Side-chain edits to a minibinder against a Citrus protein

The target was an argininosuccinate lyase C-terminal domain-containing protein from Citrus, and the sequence used may represent one domain of it. Its site was largely helical, with leucine and aromatic side chains set among histidines and charged residues.

Target sequence: MDDSSASYIHLVHHLIEECLVFNMSKEECMEALSKHANIKPVITSTVWKELEKENKEFFEAYARKNAERATVMETRERIEKMLANSTTIRDTK

Starting binder, 65 residues: PSSLYSISEEEAVEIFKELRQKFQEMMREIERRLGPDSEEARRLKEELKEAFFSALGVVIEAFLA

The predicted pose of the binder on its target:
Amino acid sequence: MDDSSASYIHLVHHLIEECLVFNMSKEECMEALSKHANIKPVITSTVWKELEKENKEFFEAYARKNAERATVMETRERIEKMLANSTTIRDTK
Amino acid sequence: PSSLYSISEEEAVEIFKELRQKFQEMMREIERRLGPDSEEARRLKEELKEAFFSALGVVIEAFLA
Repeated sequence: MDDSSASYIHLVHHLIEECLVFNMSKEECMEALSKHANIKPVITSTVWKELEKENKEFFEAYARKNAERATVMETRERIEKMLANSTTIRDTK
Repeated sequence: PSSLYSISEEEAVEIFKELRQKFQEMMREIERRLGPDSEEARRLKEELKEAFFSALGVVIEAFLA
């Protein structure tokens, strides 16, 4: 029963790998695993930090790609809002 | 009561791999049919992501049972 703790941590490790495939931040991962798998966020955070220590180059690139992706999405959203606002301004009375 | 519902770590990992393959194929199909950047594709992929993590949660519950 108690010897299942290492197995549980290994499974959390696998779940975090799935979050990485979906380009999720650490905080998004903590939320999703808590919501869907009832994993305490502190456990997720601890395992994530361990992965970062073991895979520094990967996580540095991952954070850079996510920041770039977020900037592109924000820019796209701003443009879409400007276009939608322009359409709304054209009143068809 | 002894539980026949508990699965091993190895069984859980096998199921994770199978689920990932199925969900990746569904994601690719959505992109193929609707384009990767369409608003409809984004909504369906988000719904699929939620379903995927829900399925992983069921597997974790089966491990802990």

Two binder helices covered the site. The first presented Glu9, Ala12, Val13, Phe16 and Arg20 to the target stretch from Ser7 to Glu18. The second placed Phe52 and Phe53 against target Glu18 and Phe22, Glu50 beside target Lys35 and His36, and Ile60 and Phe63 on target Leu11.

All structures and binding outcomes described here were computed, and none was measured. Each trial edited the best design so far, called the incumbent, and was judged against it.

Trial 1. The variant with tyrosine in place of Phe63, on the binder's second helix, was predicted to lose affinity for the target. Like phenylalanine, tyrosine lay against target Ser7, Tyr8 and Leu11, and it added a hydrogen bond to the backbone of target Ser4. These contacts did not explain the loss, and the starting design remained the incumbent.

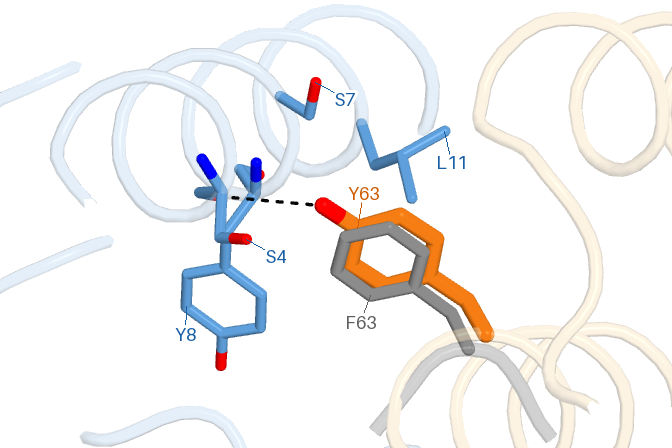
Tyrosine in place of binder Phe63, with the old side chain gray, the new one orange, and target Ser4, Ser7, Tyr8 and Leu11 blue. Dashes in these pictures mark polar contacts in a single prediction; the discussion ignores those that don't recur across predictions.

Trial 2. Once leucine stood in place of Phe16 and methionine in place of Phe63, binding was expected to fall far below the incumbent's. Phe16, on the first helix, had covered target Leu11, His14 and Leu15, whereas leucine only grazed Leu15 and Glu18. Methionine kept target Leu11 but gave up Ser7 and Tyr8, and binder Glu9 and Ala12 lost their contact with that leucine. Reduced packing was a likely cause, though the cost could not be divided between the edits.

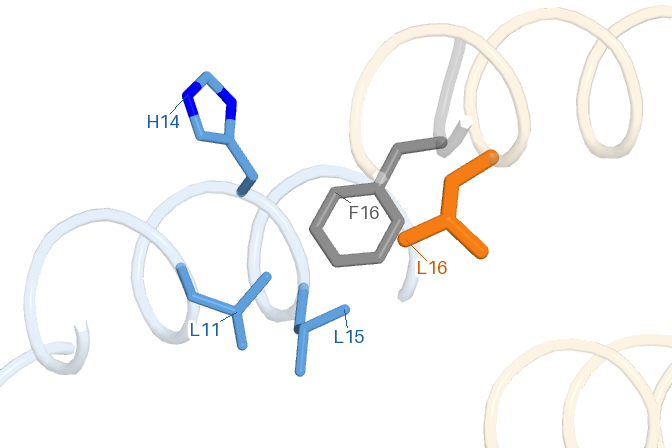
Leucine in place of binder Phe16, with target Leu11, His14 and Leu15.

Trial 3. Consider proline in place of Ser3, which left predicted binding about where it was. Neither residue made lasting contact with the target from this binder loop, so any stiffening by proline presumably mattered little to the interface. The edit was not kept.

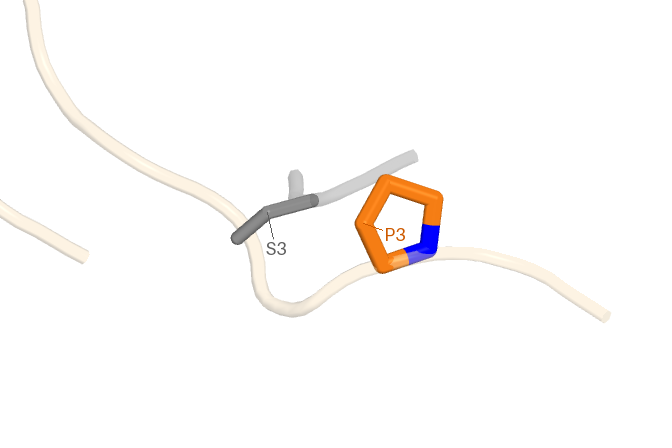
Proline in place of binder Ser3, with no target residue near enough to be drawn.

Trial 4. With tyrosine in place of Phe23 and the incumbent as reference, predicted affinity was roughly maintained. Phenylalanine at this first-helix position had no persistent target contact, while the slightly longer tyrosine reached target Phe22. The added contact brought no evident advantage, and the incumbent stood.

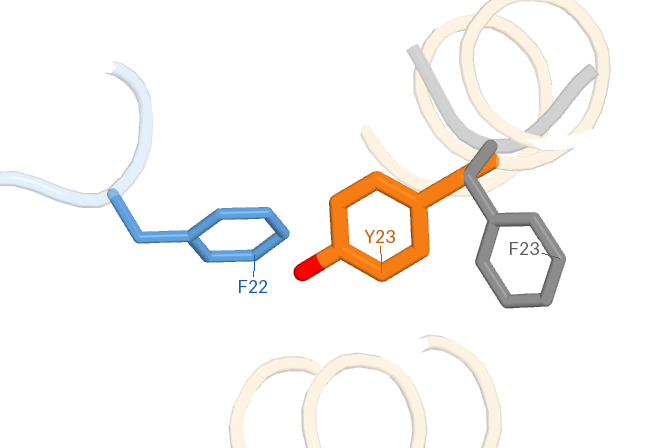
Tyrosine in place of binder Phe23, with target Phe22.

Trial 5. Computationally, the binder carrying asparagine in place of Phe52 and glycine in place of Glu61 bound far less favorably than the incumbent. On the second helix, Phe52 had rested on target Glu18 and Phe22, while Glu61 had only brushed target Asn38. The variant could not be placed reliably on the target. Losing an aromatic face, or loosening the helix with glycine, might have been responsible.

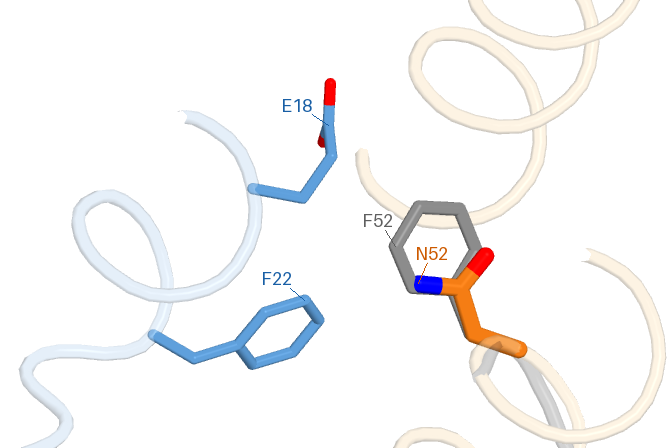
Asparagine in place of binder Phe52, overlaid on the earlier design's pose, with target Glu18 and Phe22.

Trial 6. The variant with tyrosine in place of Phe16 and methionine in place of Phe63 was predicted to lose a great deal of affinity. Both original rings had touched target Leu11, but the variant's position was too uncertain for new contacts to be assigned. Keeping a ring at position 16 thus did not rescue a design containing Met63, although neither edit was tested alone.

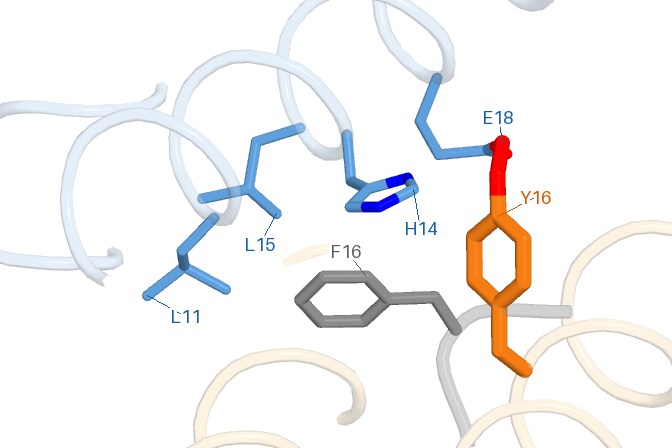
Tyrosine in place of binder Phe16, with target Leu11, His14, Leu15 and Glu18.

Trial 7. Once methionine stood in place of Ala12, on the first helix, binding was expected to increase relative to the incumbent. Both residues touched target Leu11, but the long, flexible methionine plausibly covered that nonpolar side chain better. Nearby, binder Glu9 left target Ser7 and Leu11 to lie against His14 and hydrogen-bond with it, and binder Phe16 gained contact with target Glu18. These shifts may also have helped. The variant became the incumbent.

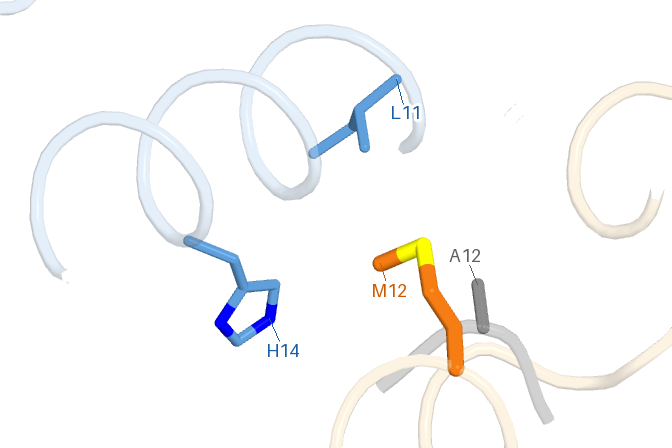
Methionine in place of binder Ala12, with target Leu11 and His14.

Trial 8. Consider again tyrosine in place of Phe63, which, with Met12 present, left predicted binding essentially unchanged. In this comparison either ring only skimmed target Ser7 and Leu11. Looser contact may explain why a hydroxyl that was costly in trial 1 was now tolerated, a reminder that an edit's effect depends on the surrounding design. Phe63 was retained.

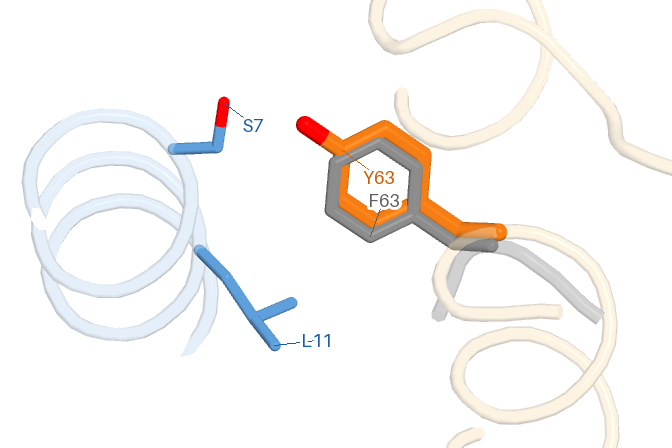
Tyrosine in place of binder Phe63, with target Ser7 and Leu11.

Trial 9. With methionine in place of Phe52 and arginine in place of Phe53, predicted affinity dropped steeply from the incumbent's level. Phe52 had met target Glu18 and Phe22, and Phe53 had nestled among target Glu18, Cys19, Met24, Leu33 and His36. No dependable arrangement emerged for the variant. A charged arginine probably suited that partly nonpolar patch poorly, but the loss of either ring could have contributed.

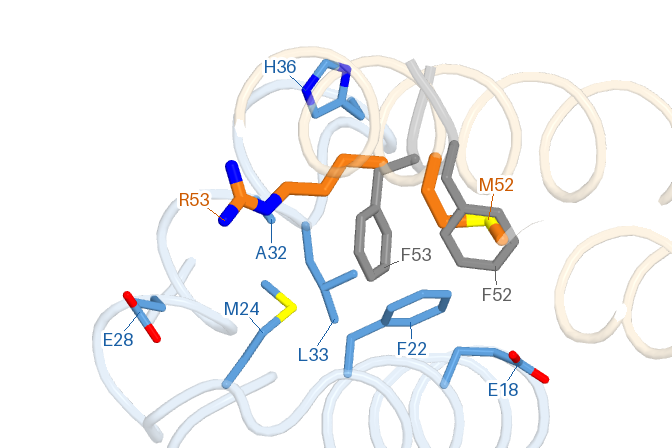
Methionine and arginine in place of binder Phe52 and Phe53, overlaid on the earlier design's pose, with target residues including Glu18, Phe22, Met24, Leu33 and His36.

Trial 10. Computationally, the binder carrying leucine in place of Phe52 bound much less favorably than the incumbent. Leucine still met target Phe22 but no longer reached Glu18. Binder Phe16 also lost target Glu18, binder Glu9 stopped packing against target His14, and binder Glu46 came near the like-charged target Glu28. This single edit suggested that nonpolar character was insufficient at position 52, and that the ring's size and shape mattered.

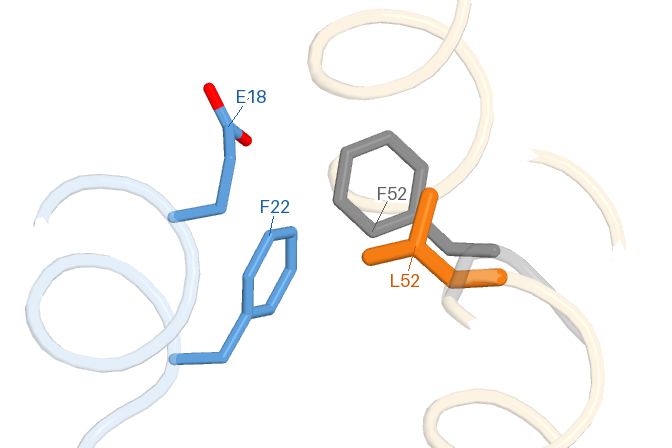
Leucine in place of binder Phe52, with target Glu18 and Phe22.

Trial 11. The variant with histidine in place of Glu9 and phenylalanine in place of Gln24, both on the first helix, was predicted to suffer a large loss of affinity. Glu9 had hydrogen-bonded to target His10 and His14, and Gln24 had leaned on target Phe22. The new complex was too uncertain to interpret. Removing the histidines' acidic partner was a plausible cause, but it was not separated from the other edit.

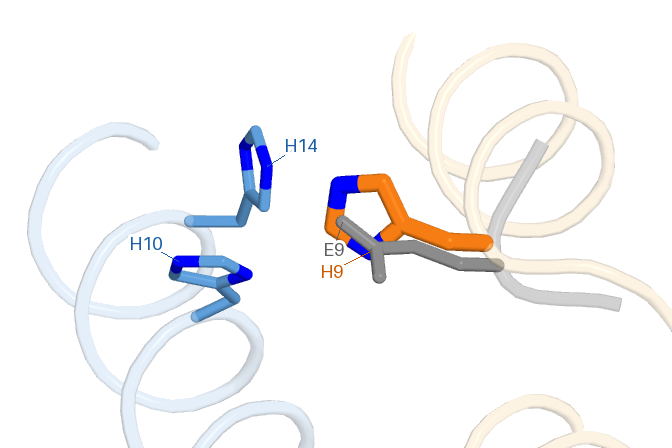
Histidine in place of binder Glu9, with target His10 and His14.

Trial 12. Once valine stood in place of Glu9, binding was expected to decrease sharply relative to the incumbent. Valine touched target His10, but its short hydrocarbon side chain could not keep the hydrogen bonds to His10 and His14. Elsewhere, target Leu11 exchanged contact with binder Leu64 for Phe16, and binder Phe53 reached target Phe22. The new packing apparently could not make up for the polar interactions.

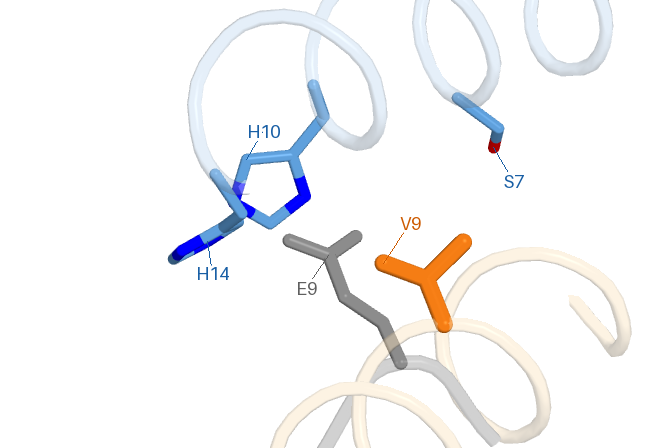
Valine in place of binder Glu9, with target Ser7, His10 and His14.

Trial 13. Consider glutamine in place of Glu9, which greatly worsened predicted binding. Glutamine hydrogen-bonded to target Ser7 instead of His10 and His14, while binder Phe16 shifted from target Glu18 to Leu11. Because glutamine has nearly the shape of glutamate but no charge, the result pointed to the carboxylate as the feature that suited the histidines. That reading also fitted trials 11 and 12.

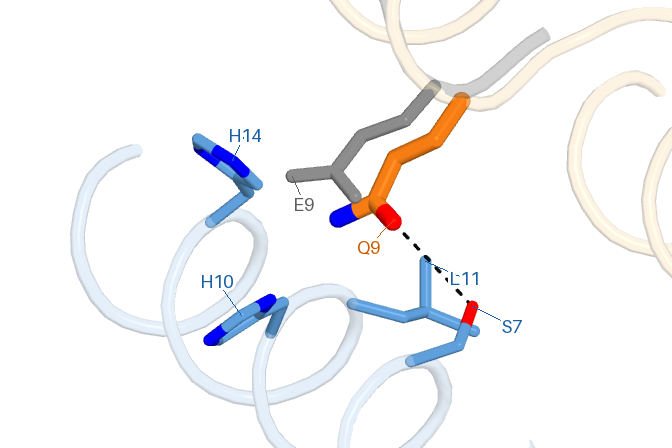
Glutamine in place of binder Glu9, with target Ser7, His10, Leu11 and His14.

Trial 14. With leucine in place of Gln24, predicted affinity stayed near that of the incumbent. Leucine preserved the contact with target Phe22 and added Val21. As in trial 4, extra packing from this part of the first helix made little apparent difference, and the edit was not carried forward.

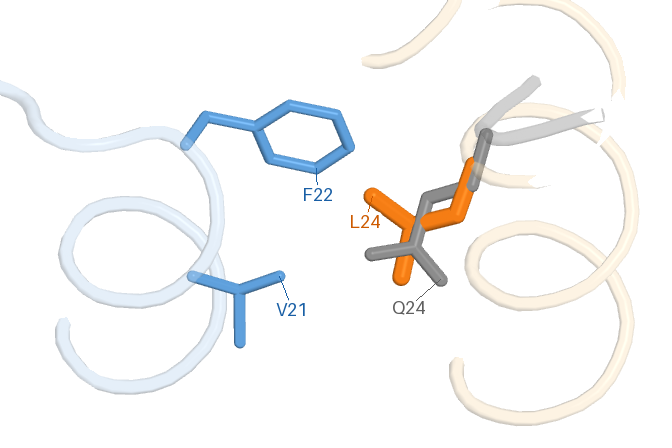
Leucine in place of binder Gln24, with target Val21 and Phe22.

Trial 15. Computationally, the binder carrying leucine in place of Glu50 bound far less well than the incumbent. From the second helix, glutamate had formed a salt bridge with target Lys35 and a hydrogen bond with His36. Leucine could form neither and made only glancing contact with the histidine. A nonpolar side chain seemed ill matched to this polar part of the site.

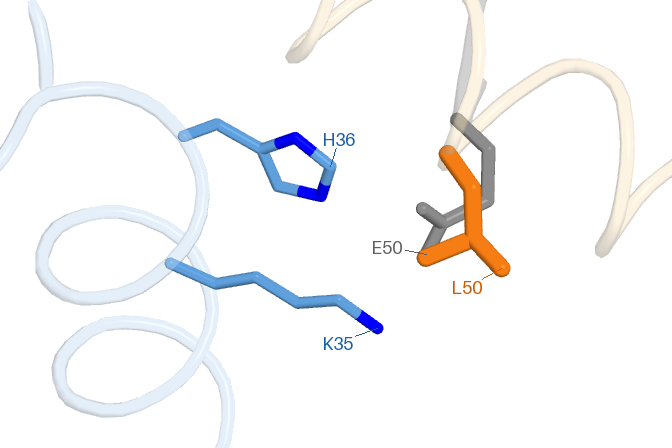
Leucine in place of binder Glu50, with target Lys35 and His36.

Trial 16. The variant with methionine in place of Phe16 and tyrosine in place of Phe52 was predicted to bind much more weakly than the incumbent. Methionine retained target His14 and Glu18 but lost Leu15. Tyrosine kept the old ring's contacts and added a hydrogen bond to target Glu18, while binder Arg20 and Gln24 lost target Phe22. Whichever edit was responsible, the new hydrogen bond did not prevent the decline.

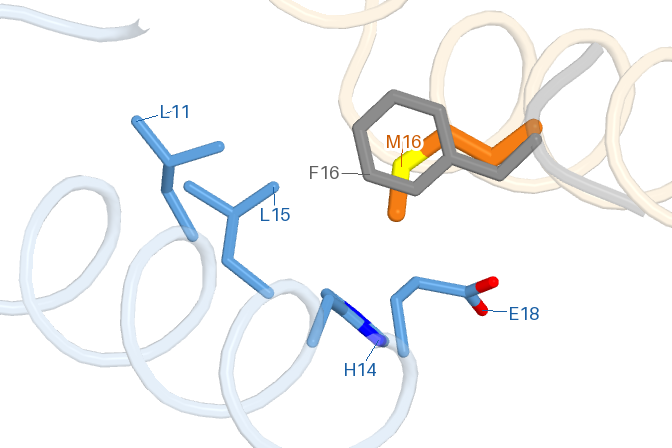
Methionine in place of binder Phe16, with target Leu11, His14, Leu15 and Glu18.

Trial 17. Once methionine stood in place of Phe16 and glutamate in place of Ser54, binding was expected to fall far short of the incumbent's. Methionine held target His14 but lost Leu15 and Glu18. At position 54, on the second helix, both old and new residues scarcely reached target His36. The repeated loss of target Leu15 cast suspicion on Met16, without isolating its effect.

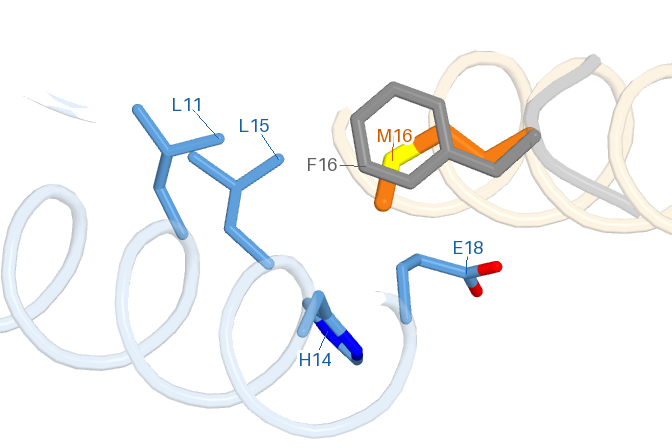
Methionine in place of binder Phe16, shown beside target Leu11, His14, Leu15 and Glu18.

Trial 18. With aspartate in place of Glu50 and glycine in place of Ile60, predicted affinity rose above the incumbent's. The shorter aspartate lay against target His36, giving up the hydrogen bond to it and the salt bridge with Lys35. Isoleucine had covered target Leu11 and Leu15, whereas glycine hardly reached Leu11. However, binder Leu56 gained target Leu15, and binder Phe63 and Leu64 gained target Ser7. Smaller side chains may have let the second helix settle better, though neither edit could be credited alone. Both passed into the new incumbent.

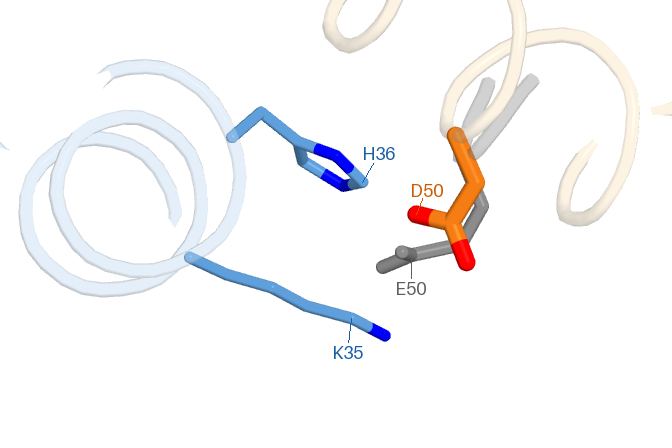
Aspartate in place of binder Glu50, with target Lys35 and His36.

Trial 19. Computationally, the binder carrying valine in place of Leu56 and serine in place of Phe63 bound less favorably than the incumbent. Valine kept target Leu15 but lost Glu18, and serine made no sustained contact where the ring had met target Ser7 and Leu11. Binder Phe16 picked up target Leu11, apparently too little to offset the thinner packing along the second helix. Neither edit was kept.

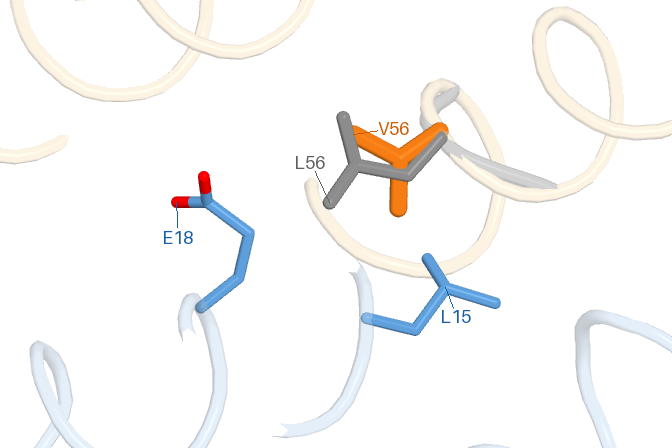
Valine in place of binder Leu56, with target Leu15 and Glu18.

The best design overall came from trial 18 and was predicted to bind far better than the start. It carried methionine in place of Ala12, aspartate in place of Glu50 and glycine in place of Ile60.

Final sequence: PSSLYSISEEEMVEIFKELRQKFQEMMREIERRLGPDSEEARRLKEELKDAFFSALGVVGEAFLA

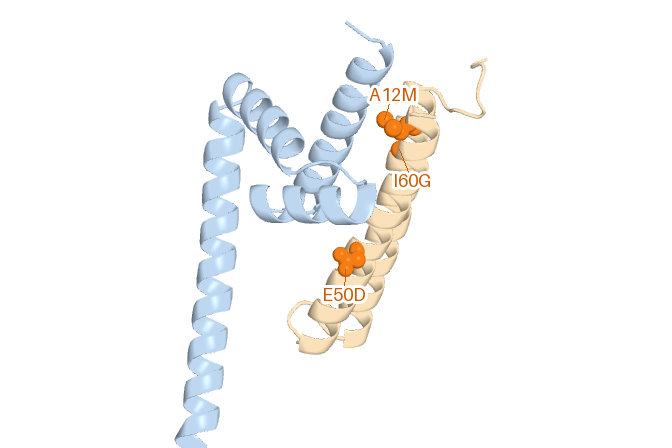
The final complex, with the target pale blue, the binder pale orange, and side chains that differ from the start as orange spheres.

On the binder's first helix, the predictions favored glutamate at position 9 to hydrogen-bond with target His10 and His14, and methionine at 12 against target Leu11 and His14. They also favored phenylalanine at 16 across target His14, Leu15 and Glu18, although it was only ever replaced alongside another edit. Binder Arg20 formed a salt bridge with target Glu18 but was never varied.

On the second helix, they favored phenylalanine at 52 spanning target Glu18 and Phe22 and, on less direct evidence, phenylalanine at 53 among target Cys19, Met24, Leu33 and His36. An acidic residue suited position 50 beside target His36, with aspartate plus glycine at 60 the best combination tried. Large nonpolar side chains at 56, 63 and 64 completed the interface.

The predictions argued against removing the charge at binder position 9, placing leucine at 50 or 52, and shrinking 56 and 63 together. Tyrosine at 63 was neutral at best, and extra contacts from 23 or 24 offered no clear gain. What the predictions favored for this target was a set of broad nonpolar side chains across the middle of the site, flanked by acidic residues facing its histidines.